# A minibinder against a fungal syntaxin 6/10/61 N-terminal domain protein

The target was a syntaxin 6/10/61 N-terminal domain-containing protein from Eurotiomycetidae.

Target sequence: MEANGDPFLQVQADILSTLNTTRPLFSSYQRIRSLATSPTNPELLQAREELESTLQELSTDLEDLVSSVRVVENDPYRYGIELDEVERRRRLVEDVGREIEGMREELQKTVASNIGAGAAPPNSATRRLC

Starting binder sequence: NSEELTREELEELLERLQAQLELAQVLFRIIMRRRMRRVANAGGEDRRQERRLLRRAWRRFRRLIEAMQEEIDEVEEELEQ

The predicted pose of the binder on its target:
């Protein structure tokens, strides 16, 4: 993995390794969210913050990797990279990007729903009756 | 045997080697940034291990760049003749 000297493969392996550890974190977040009764549940907030940080870091690194693929796409001969390898790199960054964005959208929709849609209500009557 | 390259072919090779060096540097910047984050996020004994991995990655980068620069220097030397 690290021994072949190809920097693209090294970045690829590193990003995929992080994505592999991120998926269980995302599943755990979804479970915590489904069990939480309050939008300010400490476990929910901590899980969201951890995911947001990890996904932001992945997104930043992926943007730079995408830029490197585009540079090669503009002139594969200059970089000595075969067309099928260029396509492999393009497909990789597109697939990883789609997964990262899917997770980020889920996190953002939840934040927007909690803040924009449902806010807040309910500070009143239920406290009295018991 | 030698398949001697014309001057034009050497100039094209040099331009490609320089572009490939730049690409390697871009990719390695990503690797180094990720390793530095791992050091920053690790605590205790894990941080020491992450620092060792960071230094190992840096040495690999240096060897690659030096090898590519050496090849570039060889082509530049041929062009001076």
């Amino acid at each position: 993995m690290e021994a072949n000297g190809d920097p693209f493969l090294q970045v690829q392996a590193d990003i995929l390794s992080t994505l592999n550890t991120t998926r269980p974190l995302f599943s755990s977040y979804q479970r915590i969210r489904s069990l939480a009764t309050s939008p300010t549940n400490p476990e929910l907030l901590q899980a969201r913050e951890e995911l947001e940080s990890t996904l932001q870091e992945l997104s930043t690194d992926l943007e730079d990797l995408v830029s490197s693929v585009r540079v090669v796409e503009n002139d594969p001969y200059r970089y000595g990279i075969e067309l099928d390898e260029v396509e492999r790199r393009r497909r990789l960054v597109e697939d990883v990007g789609r997964e990262i964005e899917g997770m980020r959208e889920e996190l953002q929709k939840t934040v927007a729903s909690n803040i924009g849609a449902g806010a807040a209500p309910p500070n009143s009557a239920t406290r009295r009756l018991c | 045997n030698s398949e001697e390259l014309t001057r034009e072919e050497l100039e094209e090779l040099l331009e490609r080697l320089q572009a490939q060096l730049e690409l390697a540097q871009v990719l390695f910047r990503i690797i180094m940034r990720r390793r530095m984050r791992r050091v920053a996020n690790a605590g205790g004994e894990d941080r020491r291990q992450e620092r060792r991995l960071l230094r190992r990655a840096w040495r690999r980068f240096r060897r690659l760049i030096e090898a590519m620069q050496e090849e570039i220097d060889e082509v530049e030397e041929e062009l001076e003749q």

All structures and binding effects described here came from computation, not from measurement.

## Along the binder's first helix

The first mutant combined the binder swaps Gln20→Trp, Arg33→Glu and Arg60→Tyr, and was predicted to be highly unfavorable for binding compared with the starting design, our reference. Gln20 had hydrogen-bonded to the backbone of target Arg78 and Tyr79, while Arg33 had formed salt bridges with target Asp61 and Asp64. The binder now sat differently, with Trp20 against target Glu2, Gly5 and Asp6, Tyr60 on target Gln10 and Val11, and Glu33 without a stable partner. Aiming a carboxylate at aspartates was plausibly costly, though the swaps were not separated.

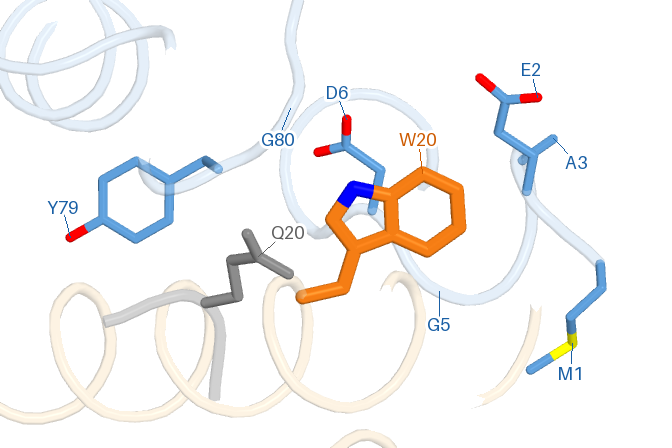
Gln20→Trp near target Glu2, Gly5, Asp6 and Tyr79, with the old side chain in gray, the new one in orange and target residues in blue. Here and below, any dashes link polar atoms that lie close in one sampled model; the discussion ignores those that don't recur across predictions.

With Arg33→Phe and Arg60→Gly, the design was a far weaker predicted binder than the reference. Phenylalanine could not replace the salt bridges to target Asp61 and Asp64, and neither new residue kept a steady hold on the target. Since Arg60 had only grazed target Gln10, I suspected the lost charge at position 33, although glycine may also have destabilized the second helix.

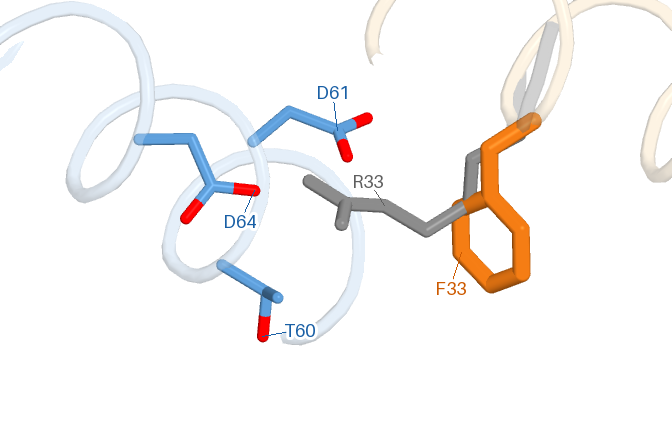
Arg33→Phe beside target Thr60, Asp61 and Asp64.

Next came Ala19→Ile, Arg37→Met and Asn41→Gln, which bound more weakly than the reference in the model. Ala19 had nestled against target Arg78 and Tyr79; in the altered pose, Ile19 touched only Tyr79. Met37 gave up the arginine's salt bridge to target Asp61, and Gln41 found no lasting partner. A branched side chain may have been too bulky for the alanine's place.

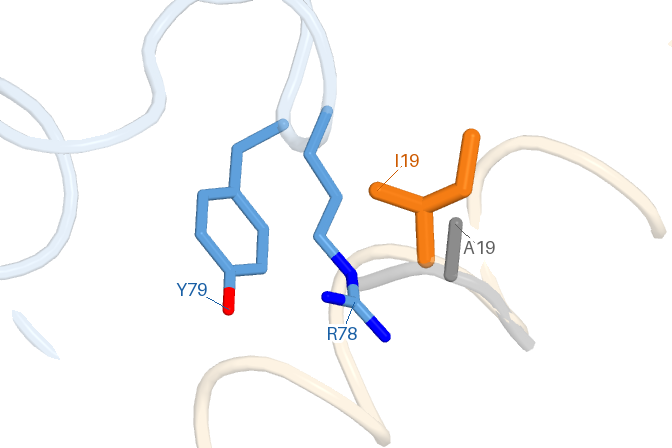
Ala19→Ile near target Arg78 and Tyr79, with the old binder laid onto the new pose.

In the mutant carrying Glu15→Trp, Leu23→Phe and Leu64→Tyr, predicted recognition of the target was much poorer. Trp15 traded a salt bridge with target Arg78 for packing on Tyr77 and Arg78 and a backbone hydrogen bond. Phe23 kept the leucine's neighbors, target Ser68, Val72 and Tyr79, and Tyr64 stayed on target Pro7. Binder Gln20 lost its bond to the Arg78 backbone, perhaps through crowding, but the contacts hardly explained so large a drop.

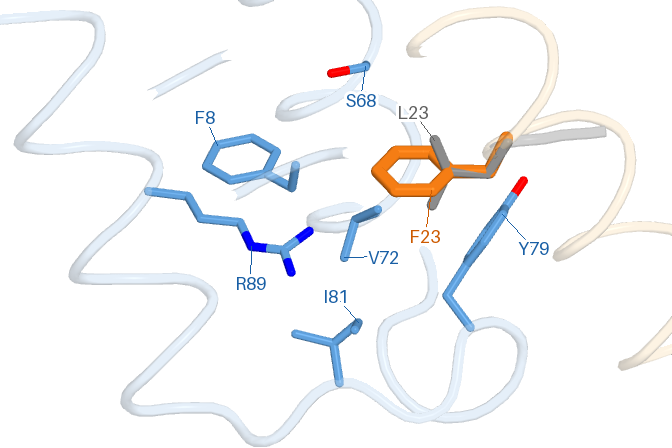
Leu23→Phe among target Ser68, Val72 and Tyr79.

Predicted binding after Ile30→Leu and Arg37→Lys was weaker, conservative as both swaps looked. Ile30 had fitted among target Val11, Asp61, Asp64 and Leu65. In the changed pose, Leu30 merely brushed target Ser67 and Val71, and Lys37 did not take over the arginine's contacts with target Glu57 and Asp61. Preserving hydrophobicity and charge was apparently not enough, which suggested that side-chain shape mattered.

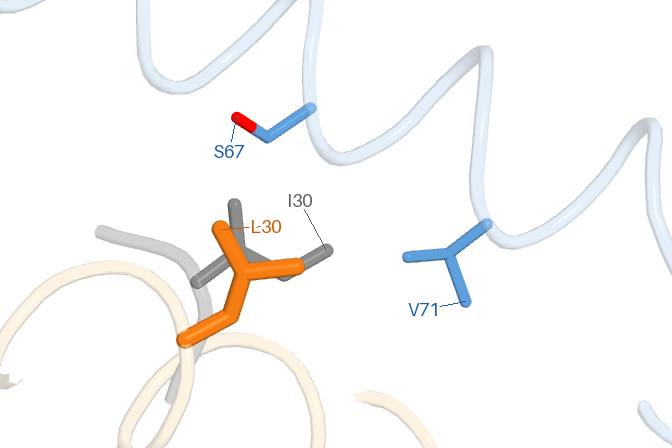
Ile30→Leu with target Ser67 and Val71, the old binder superposed on the new pose.

## The Tyr77–Tyr79 patch and the target's N-terminal helix

The combination of Arg16→Trp, Ala24→Val and Arg37→Tyr was computed to be unfavorable for binding. Arg16 had lain along target Tyr77 and Arg78, hydrogen-bonding to the tyrosine. The binder shifted, placing Trp16 on target Asp6 and Val24 against target Pro7, which the alanine had scarcely reached. Tyr37 had no steady partner. The new packing apparently did not make up for the arginines' lost contacts.

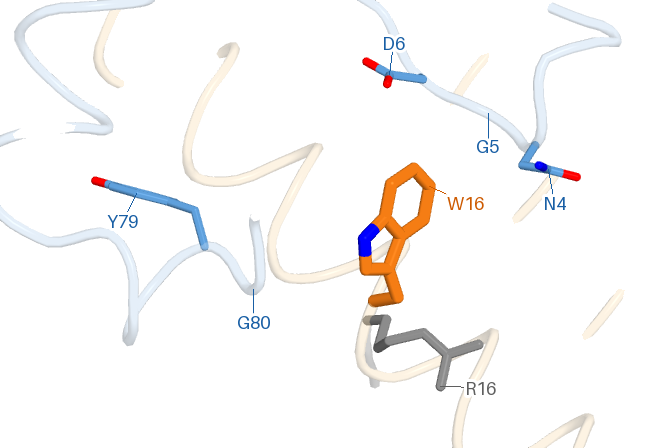
Arg16→Trp with target Gly5, Asp6 and Tyr79, the old binder overlaid on the new pose.

Pairing Glu15→Asp with Arg16→Trp gave a much weaker predicted binder than the reference. Asp15 preserved the salt bridge to target Arg78, but Trp16 only skimmed Arg78 and Tyr79, and binder Gln20 lost its Arg78 backbone bond and its packing on Tyr79. New salt bridges elsewhere did not compensate. Tryptophan at 16 had again failed to settle on this patch, though it was never tested alone.

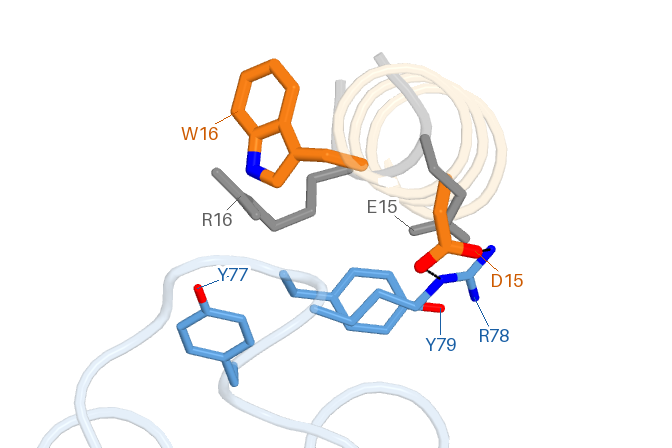
Arg16→Trp and Glu15→Asp facing target Tyr77, Arg78 and Tyr79.

The mutant with Arg16→Ile and Leu27→Asp bound about as strongly as the reference in the calculation, and was not carried forward. Ile16 made only glancing contact around target Tyr77, but binder Glu12 picked up a hydrogen bond to that tyrosine. Leu27 had covered target Pro7, Phe8 and Val11; Asp27 still touched Pro7 and Val11 and hydrogen-bonded to the Phe8 backbone. Exposed backbone amides near the start of a helix suit a carboxylate, which might explain why a charge was tolerated here.

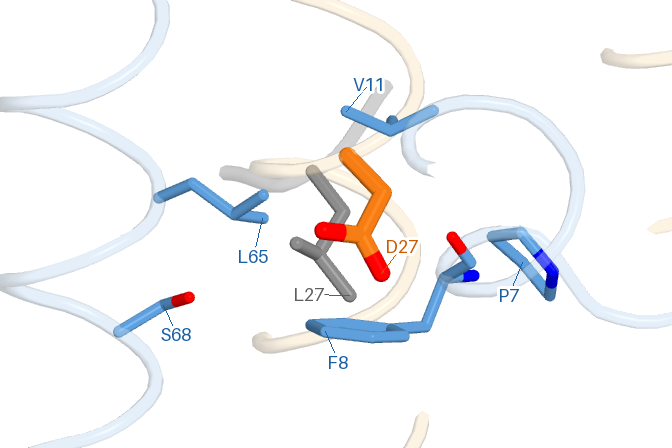
Leu27→Asp beside target Pro7, Phe8 and Val11.

## The acidic patch and its hydrophobic neighbors

With Ile30→Lys, Arg34→Asn and Arg37→Tyr, modelled recognition was far poorer than in the reference. Arg34 had bridged target Asp14 and Asp61, packed on Ile15 and hydrogen-bonded to Thr18. In a different pose, Asn34 barely reached target Glu63, Lys30 lay on target Ser67, and Tyr37 made no stable contact. Removing a hydrophobic anchor along with the neighboring arginines probably left too little to hold the helix in register.

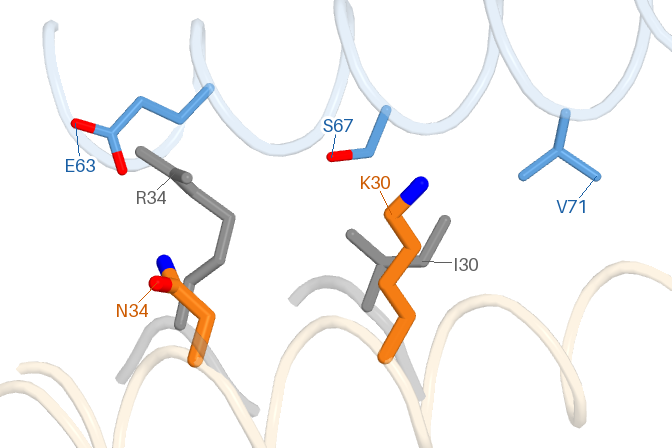
Arg34→Asn and Ile30→Lys with target Glu63, Ser67 and Val71, the old binder laid onto the new pose.

Binding after Leu23→Gln and Leu64→Met was predicted to be much weaker. Met64 stayed on target Pro7. Gln23 remained against target Val72 and Tyr79 and hydrogen-bonded to Ser68, while binder Arg16 lost its packing on target Tyr77. The contacts changed little, but burying a polar amide costs desolvation. Taken with the Phe23 mutant, this hinted that the site preferred both the size and the nonpolar character of leucine.

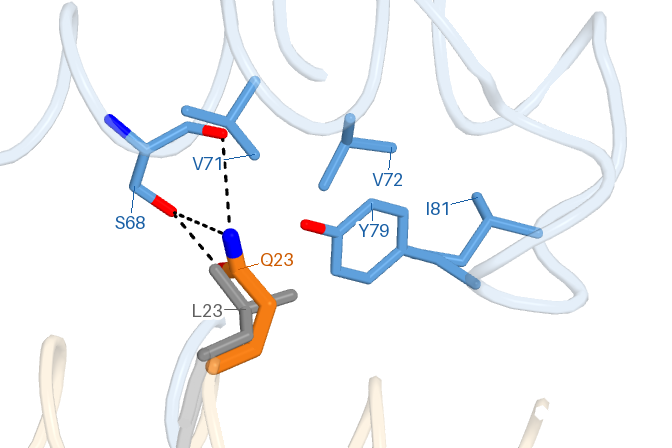
Leu23→Gln among target Ser68, Val72 and Tyr79.

Leu27→Lys with Phe28→Arg was highly unfavorable for predicted binding. The model could not place this binder with confidence, so there were no new contacts to interpret. Leu27 had packed on target Pro7, Phe8 and Val11, whereas Phe28 had only brushed target Gln10. Aspartate had been tolerated at 27, so charge as such was not the explanation; a long cation may have suited the site poorly, or the binder may have missed Phe28.

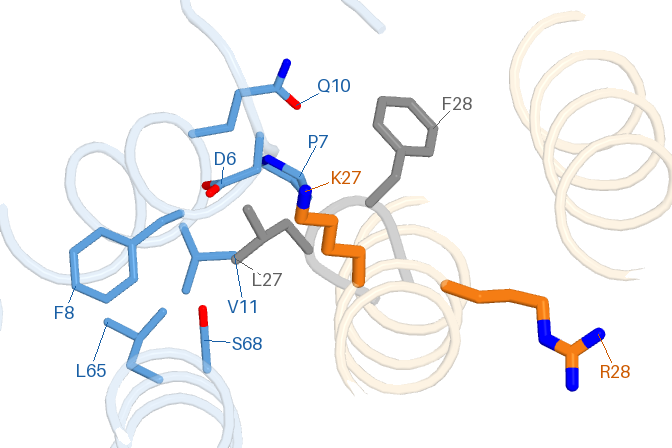
Leu27→Lys and Phe28→Arg near target Pro7, Phe8, Gln10 and Val11.

## Around target Arg78 and Asp64

The mutant with Glu15→Trp and Val26→Tyr was a stronger predicted binder and became the reference. Trp15 again exchanged the salt bridge for packing on target Tyr77 and Arg78, with a backbone hydrogen bond to Arg78. Val26 had made no steady contact, but the longer Tyr26 reached target Asp64 and Ser68 and hydrogen-bonded to the Asp64 backbone. Binder Glu12 and Arg16 gained bonds to target Tyr77, while Ile30 lost some packing.

Both rings plausibly enlarged the buried surface. Because Trp15 had made the same contacts in a much poorer mutant, its effect seemed to depend on the accompanying swaps, and I could not credit it alone.

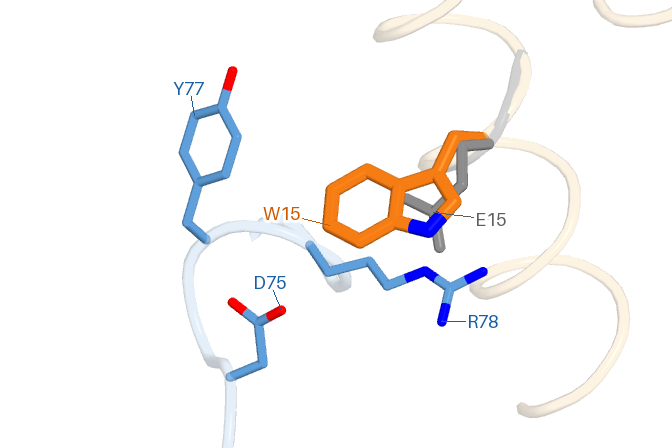
Glu15→Trp beside target Asp75, Tyr77 and Arg78.

On this background, Tyr26→Met, Arg37→Tyr and Leu64→Gln bound about as strongly as the reference in the model, and were not retained. Met26 lost the backbone bond to target Asp64 but packed on Ser67 and Ser68. Tyr37 rested on target Glu57 without the arginine's salt bridges, and Gln64 barely met target Pro7. Binder Leu23 and Ile30 gained packing, which may have offset the losses. Arg37 therefore looked replaceable in this setting.

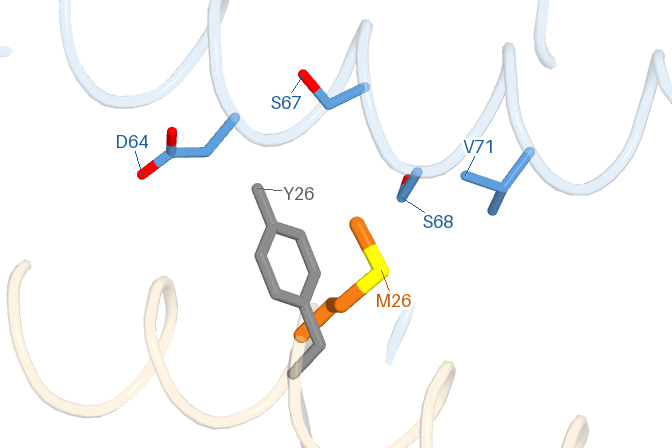
Tyr26→Met near target Asp64, Ser67 and Ser68.

In the Tyr26→Gln, Ile31→Thr and Arg34→Glu mutant, predicted recognition was far poorer. The binder docked differently: Gln26 moved to target Val71 and Tyr79, and Thr31 hydrogen-bonded to target Asp64, whereas the isoleucine had packed on Gln10 and Val11. Glu34 found no partner. In the old pose it would have faced target Asp14 and Asp61, so repulsion was a likely contributor.

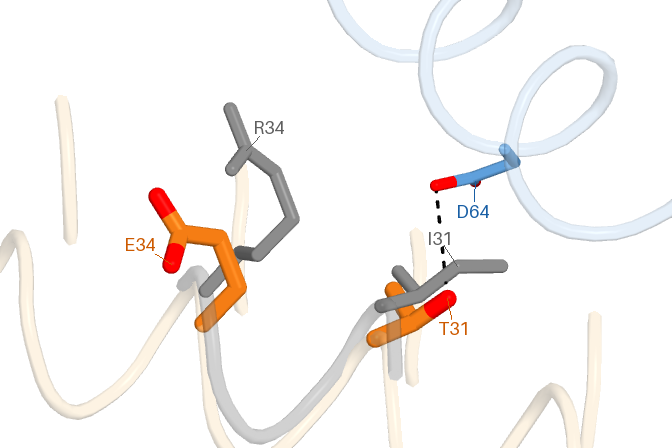
Arg34→Glu and Ile31→Thr with target Asp64, the old binder superposed on the new pose.

## Target Asp14 and the Tyr77 edge

Computed binding after Trp15→Tyr and Arg35→Asn was much weaker. Tyr15 packed on target Arg78 and hydrogen-bonded to it, but no longer covered Tyr77. Asn35 lost the salt bridge that Arg35 made with target Asp14 in the reference. Binder Arg38 also let go of Asp14, and Arg16 and Gln20 lost bonds to the target backbone. The interface appeared to have loosened at both ends, so neither swap could be singled out.

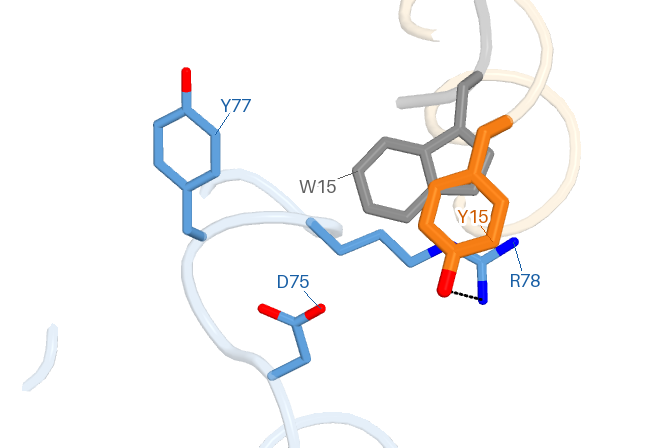
Trp15→Tyr beside target Asp75, Tyr77 and Arg78.

The combination of Ser2→Leu, Ala19→Gly and Arg34→Leu was predicted to be favorable for binding and became the reference. Position 2, in a loop, stayed clear of the target, and Gly19 only grazed target Arg78 and Tyr79, where alanine had packed. Leu34 gave up the arginine's polar network and simply packed on target Asp61. Meanwhile binder Arg38 gained packing on target Asp14 and hydrogen bonds to its backbone and to Ser17.

Leucine may have made room for Arg38 while supporting the helix, without the repulsion of glutamate or the poor helix propensity of asparagine. That remained an inference, since the swaps came together.

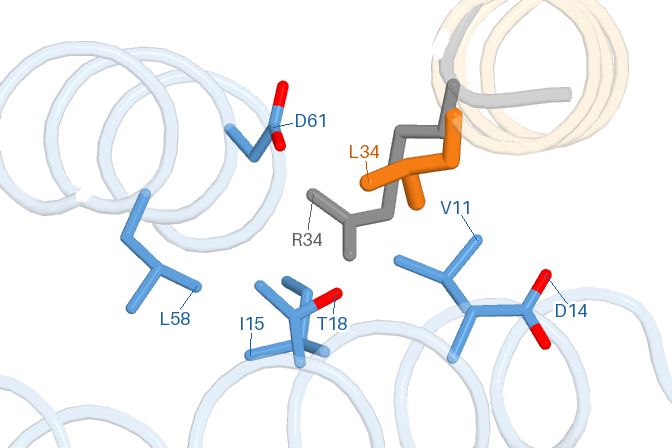
Arg34→Leu among target Val11, Asp14, Ile15, Thr18 and Asp61.

## What the target wanted from a binder

That mutant was the best design overall, with a confidently modelled interface and stronger predicted binding than the start. It carried Ser2→Leu, Glu15→Trp, Ala19→Gly, Val26→Tyr and Arg34→Leu.

Final binder sequence: NLEELTREELEELLWRLQGQLELAQYLFRIIMRLRMRRVANAGGEDRRQERRLLRRAWRRFRRLIEAMQEEIDEVEEELEQ

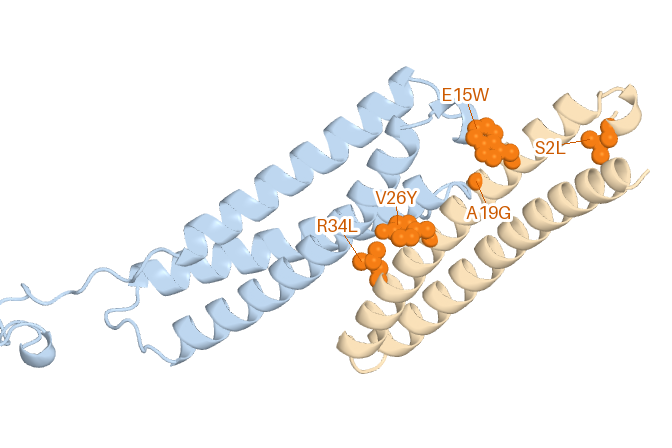
The whole final complex, with the target in pale blue, the binder in pale orange and the side chains that differ from the start as orange spheres.

The predictions favored a long binder helix with different chemistry along its length. Against target Tyr77 to Tyr79, they favored a broad aromatic, tryptophan, at binder position 15, a small residue at 19, and hydrogen bonding from Glu12, Arg16 and Gln20. In the middle, they favored aliphatic Leu23, Leu27, Ile30 and Ile31 over the surface formed by target Pro7, Phe8, Val11, Ser68 and Tyr79, with a long side chain at 26 reaching Ser68. Aspartate at 27 was tolerated. Against target Asp14, Glu57, Asp61 and Asp64, they favored arginines at 33, 35 and 38, with more latitude at 37 and leucine at 34. The binder's second helix added Phe61 and Leu64 on target Pro7, and Arg60 on target Glu2 and Gln10.

Although no swap was tested alone, the predictions argued against acids at binder positions 33 and 34, tryptophan at 16, bulk at 19, aromatic or polar residues at 23, lysine at 27, and replacing Ile30 even with leucine.